# Designing a nanobody against the Sin1 CRIM domain

The target is the CRIM domain of Sin1, a subunit of target of rapamycin complex 2 in *Schizosaccharomyces pombe*. Its binding site combines a phenylalanine-rich hydrophobic patch with a stretch of acidic side chains.

Target sequence: TSALRALLEHKENSSQNGPLAENFATFSGHAESNALRLNIYFPSSESPSKPLFVELRKNVLVSEAIGYILLQYVNQQLVPPIEDEAQNPNYWNLRIVEDDGELDEDFPALDRVGPLSKFGFDAFALVKATPAQIKENQ

Starting nanobody: EVQLVESGGGLVQPGGSLTLSCAASGSTSGINIMAWYRQAPGKKRELVAGIIGAGVTYYADSVKGRFTISRDNAKNSVYLQMNSLRAEDTAVYYCAVQDDGPDGRKHWGQGTLVTVSS

On the target, the site spans helix residues K118 and F119, strand residues V97, E98 and D99, and loop residues I96, D104, D106, F107, P108, L110, G120, F121 and D122. Numbering is sequential along each chain, without an antibody scheme. From here on, residues belong to the binder unless marked as the target's.

All structures and binding effects described here are computed, and none is measured. Each step mutates the template, meaning the best design so far, and is compared with it.

## CDR1 and the CDR3 loop

Step 1. P102 in CDR3 only grazes target D99. What does P102→Y do?

Result: The variant ranks about level, and the template stays. Y102 rests against target A123 and forms a backbone-to-backbone hydrogen bond with target D100. These contacts may only repay the loss of proline's rigidity.

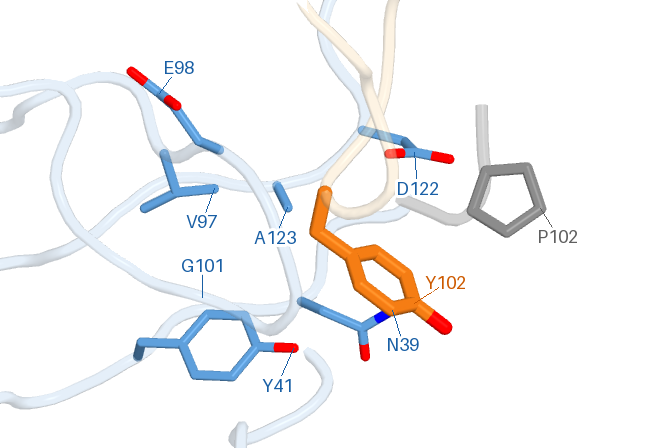
P102→Y near target E98, D122 and A123, with the old binder laid onto the new pose, the old side chain gray, the new one orange and target residues blue. The close-ups each come from a single predicted structure, whose polar contacts are dashed; a bond that most other predictions lack is treated as absent in the text.

Step 2. I33 in CDR1 lies against target F107 and F121. In CDR3, D99 has no lasting contact and G104 brushes target E98 and D99. How do I33→L, D99→Y and G104→S fare together?

Result: Predicted affinity rises sharply, and all three mutations enter the template. L33 keeps target F107, Y99 grazes target F121, and the S104 backbone hydrogen-bonds to target D99. Q98 now meets target F121 and bonds to the backbone of target V97, and N32 reaches target G120, although Y37 and K106 lose their bonds to target D106. Removing a negative charge near an acidic surface may help, but no mutation can be credited alone.

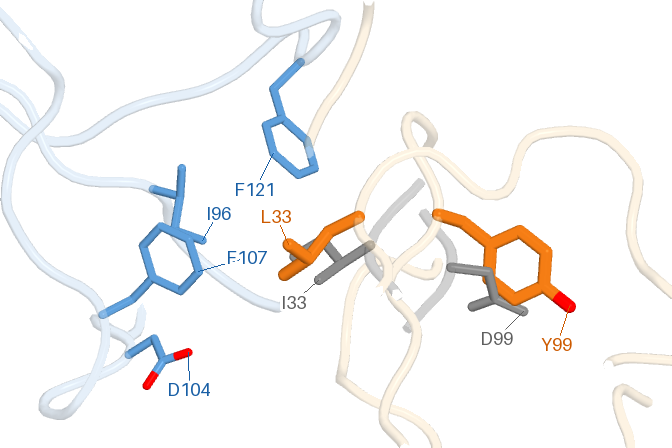
I33→L and D99→Y with target I96, D104, F107 and F121.

Step 3. D100 in CDR3 lightly touches target G120, F121 and D122. What follows from D100→F?

Result: The mutation is disfavored by the calculation. F100 presses more closely on the same residues and L47 reaches target P108, but S104 loses its hydrogen bond to target D99. Accommodating the ring may displace the rest of CDR3.

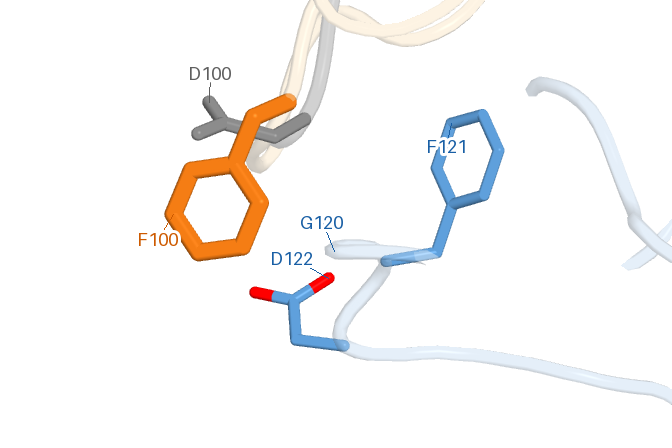
D100→F beside target G120, F121 and D122.

Step 4. N32 in CDR1 hydrogen-bonds to the backbone of target F119 and sits against target G120 and F121. How does N32→S compare?

Result: It scores far below the template. S32 still contacts target F121, but its hydrogen bond moves to the backbone of target G120. Serine is probably too short to reproduce the geometry of the asparagine amide.

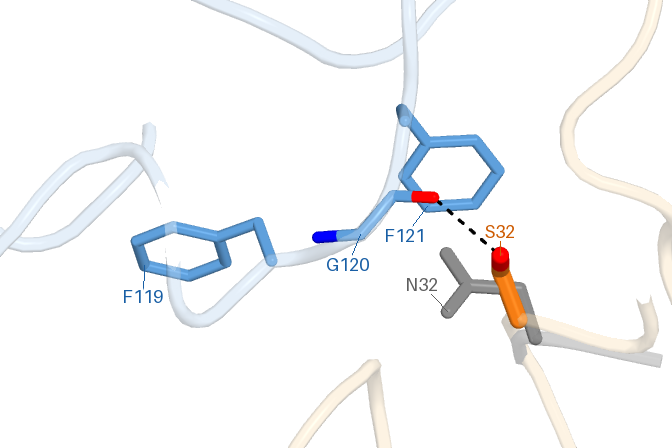
N32→S beside target F119, G120 and F121.

Step 5. N32 bonds to the backbone of target F119, M34 in CDR1 has no stable target contact, and D100 skims target G120 to D122. What happens with N32→S, M34→W and D100→A?

Result: The combination ranks worse and is dropped. S32 again bonds to target G120, W34 makes no stable contact, and A100 touches as lightly as aspartate. S104 adds hydrogen bonds to target D99, while Y58 leaves target F107. Given step 4, N32→S is the likely liability.

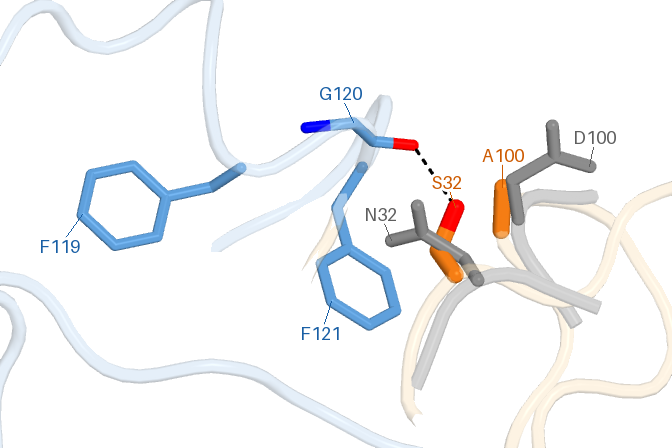
N32→S and D100→A with target F119, G120 and F121.

Step 6. In CDR3, Q98 contacts target F121 and bonds to the backbone of target V97. Target D99 takes a hydrogen bond from the S104 backbone and a salt bridge from R105. What do Q98→N, S104→K and R105→E do?

Result: Predicted affinity falls steeply, and the binder cannot be placed reliably. Shortening residue 98 and reversing a charge beside target D99 could both contribute, but the three effects cannot be separated.

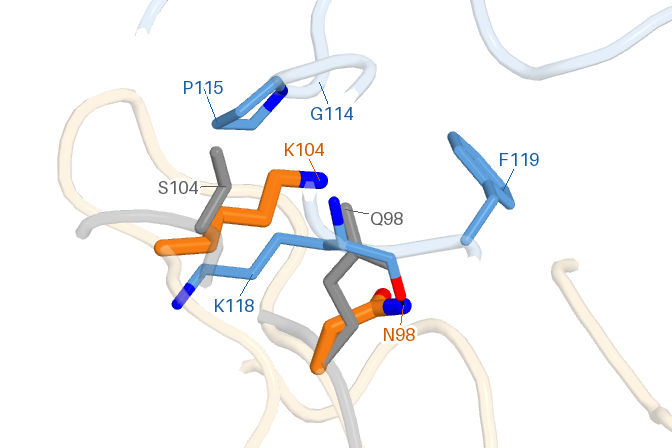
S104→K and Q98→N, with the old binder laid onto the new pose and target G114, P115, K118 and F119 drawn.

Step 7. In this template, P102 has no persistent target contact. Does P102→N change the ranking?

Result: There is little change, so proline stays. N102 brushes target D122, while Y58 loses target F107 and S104 its bond to target D99. Together with step 1, this suggests a tolerant position at the rim.

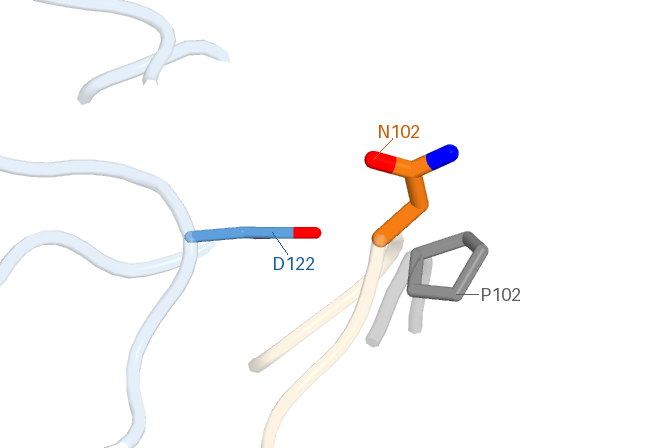
P102→N beside target D122.

## CDR2 and the aromatic patch

Step 8. In CDR2, I52 nestles against target F107, F119 and F121. Y58 covers target F107, P108 and F119 and bonds to the backbone of target D111. In CDR3, S104 bonds to target D99. How do I52→M, Y58→L and S104→D fare?

Result: The variant ranks far worse, with a pose too uncertain for contacts to be read. It may suffer from reshaped hydrophobic packing, from a new carboxylate near target D99, or from both.

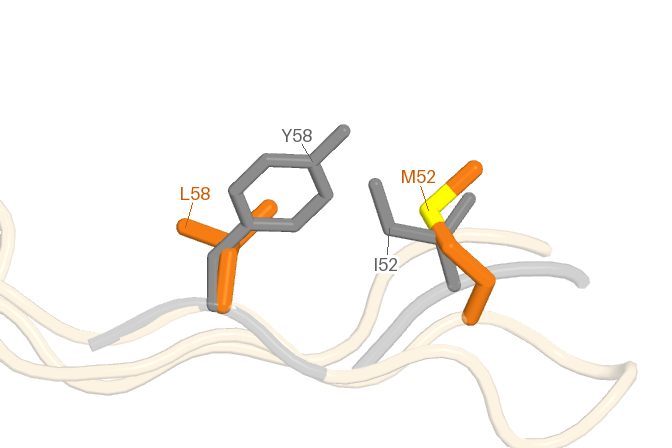
Y58→L and I52→M, with the old binder laid onto the new pose.

Step 9. V56 in CDR2 leans on target helix residues K118 and F119. What is the effect of V56→Y?

Result: It scores below the template. Y56 keeps the same partners, L33 regains target F121, Y58 bonds to the backbone of target A109, and D103 moves away from the like charge of target D99. These seemingly helpful changes do not explain the drop.

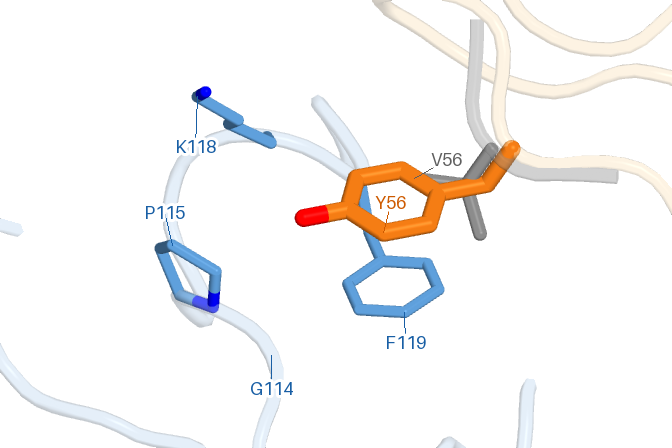
V56→Y with target G114, P115, K118 and F119.

## CDR3 and the acidic surface

Step 10. Y58 lies over target F107, P108 and F119. R105 forms a salt bridge with target D99, as K106 does with target E98 and D104. What comes of Y58→N, R105→N and K106→N?

Result: The calculation strongly disfavors the set and yields no dependable pose. Losing an aromatic ring and two positive charges plausibly weakens the modelled hold on both parts of the site, in unknown shares.

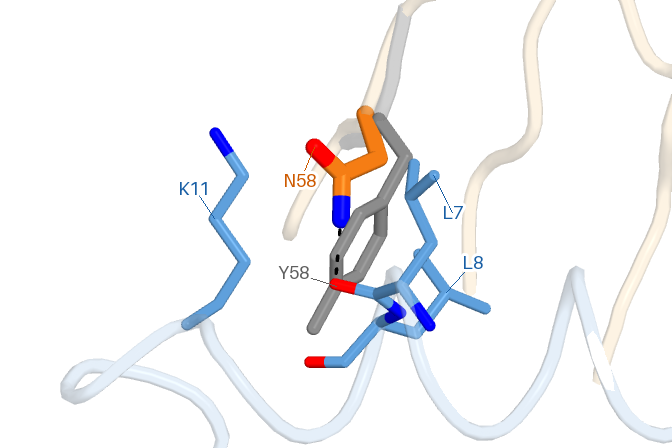
Y58→N, with the old binder laid onto the new pose and target L7, L8 and K11 drawn.

Step 11. D100 still makes only glancing contact with target G120, F121 and D122. What does D100→A do alone?

Result: Predicted affinity rises slightly, and A100 joins the template. Its contacts stay light, and L33 regains target F121. Alanine may relieve repulsion from target D122 without the bulk of phenylalanine. In step 5, the accompanying mutations apparently mask this small benefit.

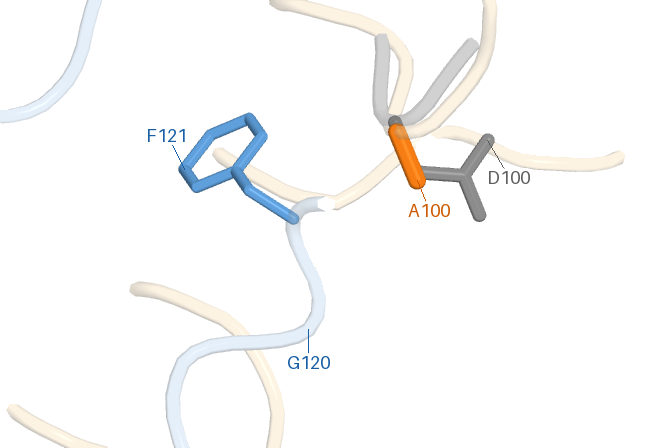
D100→A beside target G120 and F121.

Step 12. Q98 hydrogen-bonds to the backbone of target V97 and rests on target F121. How does Q98→F rank?

Result: It roughly ties with the template and is not kept. F98 gives up the hydrogen bond and lies against target I96, E98, D104 and F121. Framework residues Y37 and R45 bond to target D106, while Y58 loses target F119 and S104 its bond to target D99. Gains and losses seem to cancel.

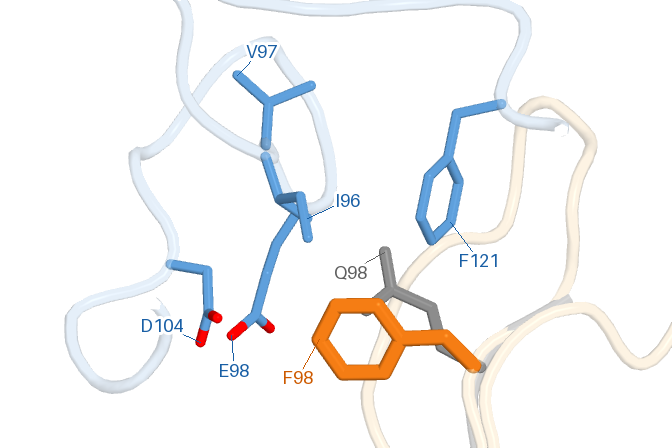
Q98→F among target I96, V97, E98, D104 and F121.

Step 13. With Q98 still engaging target V97 and F121, what about Q98→R?

Result: This variant ranks better and becomes the template. R98 keeps both contacts, lies along target E98 and forms a salt bridge with target D104. Y37 and K106 recover their bonds to target D106, though Y58 loses packing with target F119 and R105 with target D99. Arginine probably suits this spot because it adds reach and positive charge while still donating the hydrogen bond that phenylalanine cannot.

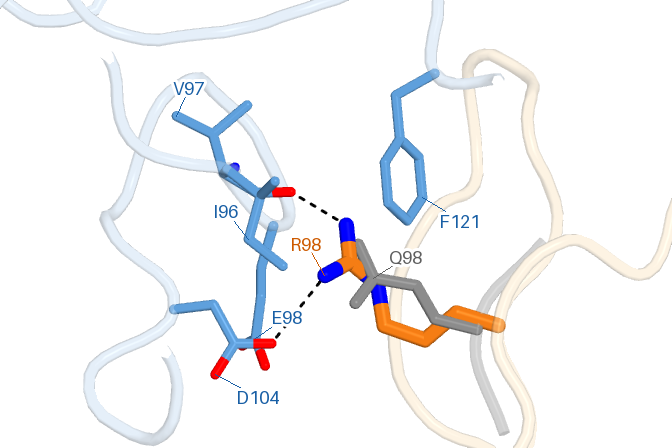
Q98→R among target I96, V97, E98, D104 and F121.

## The target helix and the edges of the site

Step 14. G53 in CDR2 just touches target K118, F119 and G120. What happens with G53→T?

Result: Predicted affinity falls. T53 has no lasting target contact, I52 loses target F107 and F121, and L33 loses target F121, although R105 pairs with target D99 again. A branched side chain may distort the loop and shift its hydrophobic neighbors.

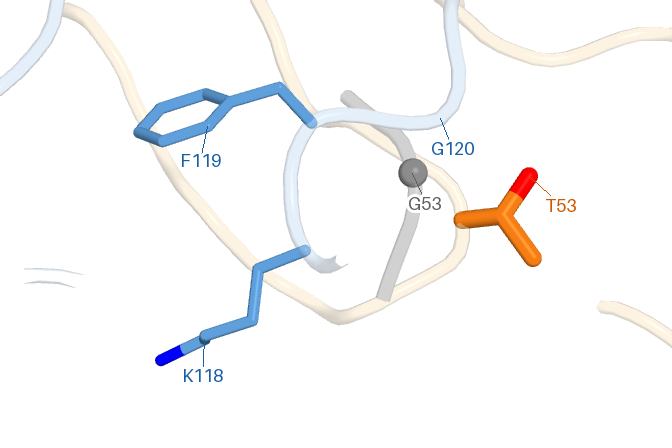
G53→T near target K118, F119 and G120.

Step 15. From the same glycine beside target K118 to G120, how does G53→E fare?

Result: It also ranks worse. E53 finds no steady partner, even with target K118 nearby. N32 and S104 gain hydrogen bonds, but L33 loses target F121, I52 loses target F107, and A54 loses its backbone bond to target K118. Similar costs from such different side chains suggest that the loop needs glycine's small size or backbone freedom.

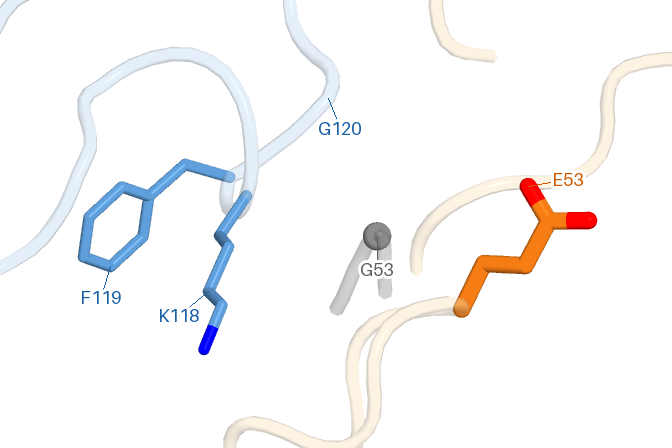
G53→E near target K118, F119 and G120.

Step 16. R105 in CDR3 now only brushes target D99. What does R105→Y do?

Result: Predicted affinity is essentially unchanged, and arginine stays. Y105 touches target D99 just as lightly, suggesting that this side chain contributes little here. R98 loses its salt bridge with target D104, so that bridge alone is unlikely to explain step 13.

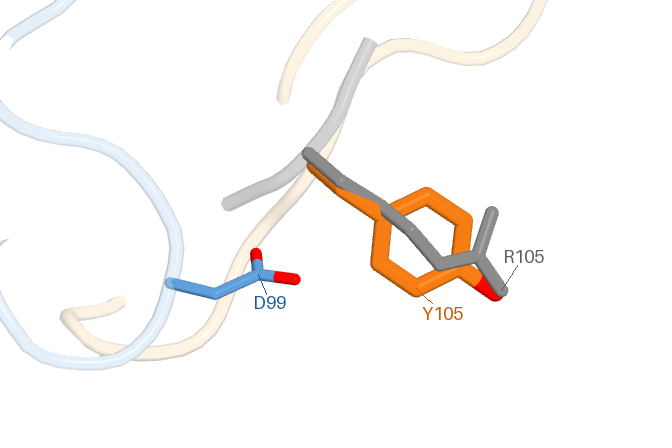
R105→Y beside target D99.

Step 17. A54 in CDR2 touches target K118 and bonds to it backbone to backbone. Y58 rests on target F107 and P108, and A100 skims target G120 to D122. How do A54→P, Y58→K and A100→S compare?

Result: They score far below the template. P54 still touches target K118 but loses the hydrogen bond, K58 keeps tyrosine's partners, and S100 meets target F121. CDR3 gains hydrogen bonds, while L33, L47 and R98 each lose packing. Proline's constrained backbone and lysine's charge on a hydrophobic surface are plausible causes, though neither is tested alone.

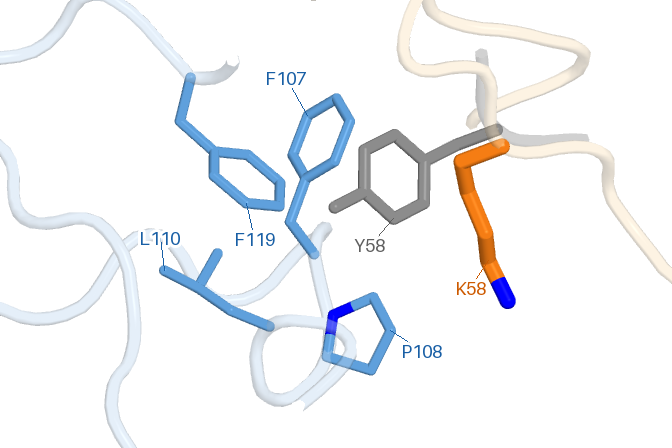
Y58→K with target F107, P108, L110 and F119.

Step 18. V56 sits against target K118 and F119. What follows from V56→E?

Result: The variant ranks about the same, so valine remains. E56 touches the same residues without forming a salt bridge to the lysine. The position may accommodate a flexible chain more easily than the ring of step 9.

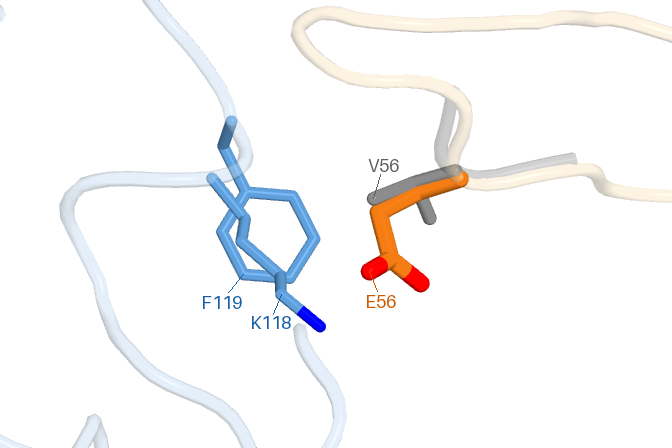
V56→E beside target K118 and F119.

Step 19. I52 contacts target F107, F119 and F121. What is the effect of I52→L?

Result: The calculation has no clear preference, and the template stands. L52 keeps target F119 and F121 but leaves target F107. L33 and R98 lose some packing, and A54 its backbone bond. A similarly sized hydrophobic residue appears adequate, although the contacts do not show why these losses cost so little.

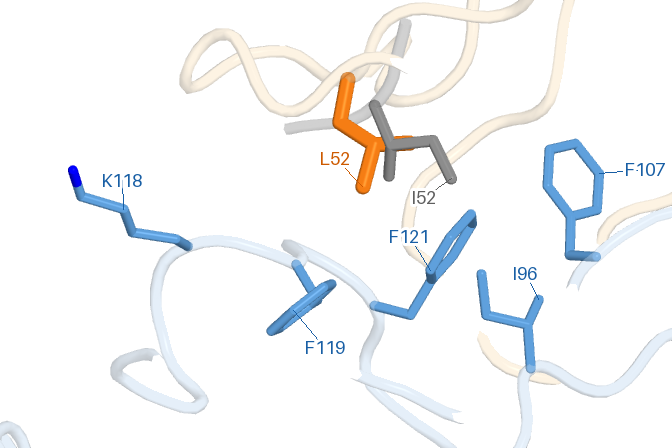
I52→L with target I96, F107, K118, F119 and F121.

## The whole interface

The best design is the template from step 13. It carries I33→L, Q98→R, D99→Y, D100→A and G104→S, ranks far above the start, and has a confidently predicted interface.

Final sequence: EVQLVESGGGLVQPGGSLTLSCAASGSTSGINLMAWYRQAPGKKRELVAGIIGAGVTYYADSVKGRFTISRDNAKNSVYLQMNSLRAEDTAVYYCAVRYAGPDSRKHWGQGTLVTVSS

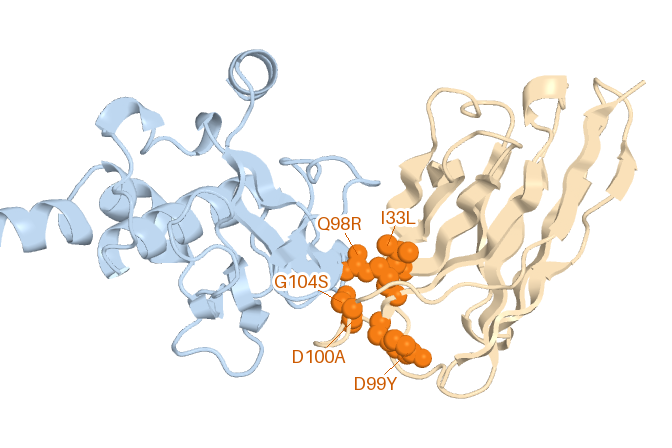
The final complex, with the target pale blue, the binder pale orange and side chains that differ from the start as orange spheres.

The predictions favor hydrophobic cover for target F107, F119 and F121, supplied by L33, L47, I52, V56 and Y58. Position 52 accepts isoleucine or leucine. Tyrosine is the cautious choice at 58, since every variant replacing it ranks far worse, though always with other mutations present. Beside this patch, the calculation prefers asparagine at 32, bonded to the backbone of target F119, and glycine at 53.

Facing target E98, D104 and D106, the favored design has long, positive side chains, R98 and K106, supported by a hydrogen bond from Y37. R98 also bonds to the backbone of target V97, and is the only one of these tested alone. Alanine is slightly preferred at 100, while 102 and 105 tolerate the single mutations tried.

The predictions argue against serine at 32, a side chain at 53, and bulky rings at 56 or 100. They also disfavor changing the aromatic packing while making CDR3 less positive toward the target's acidic surface.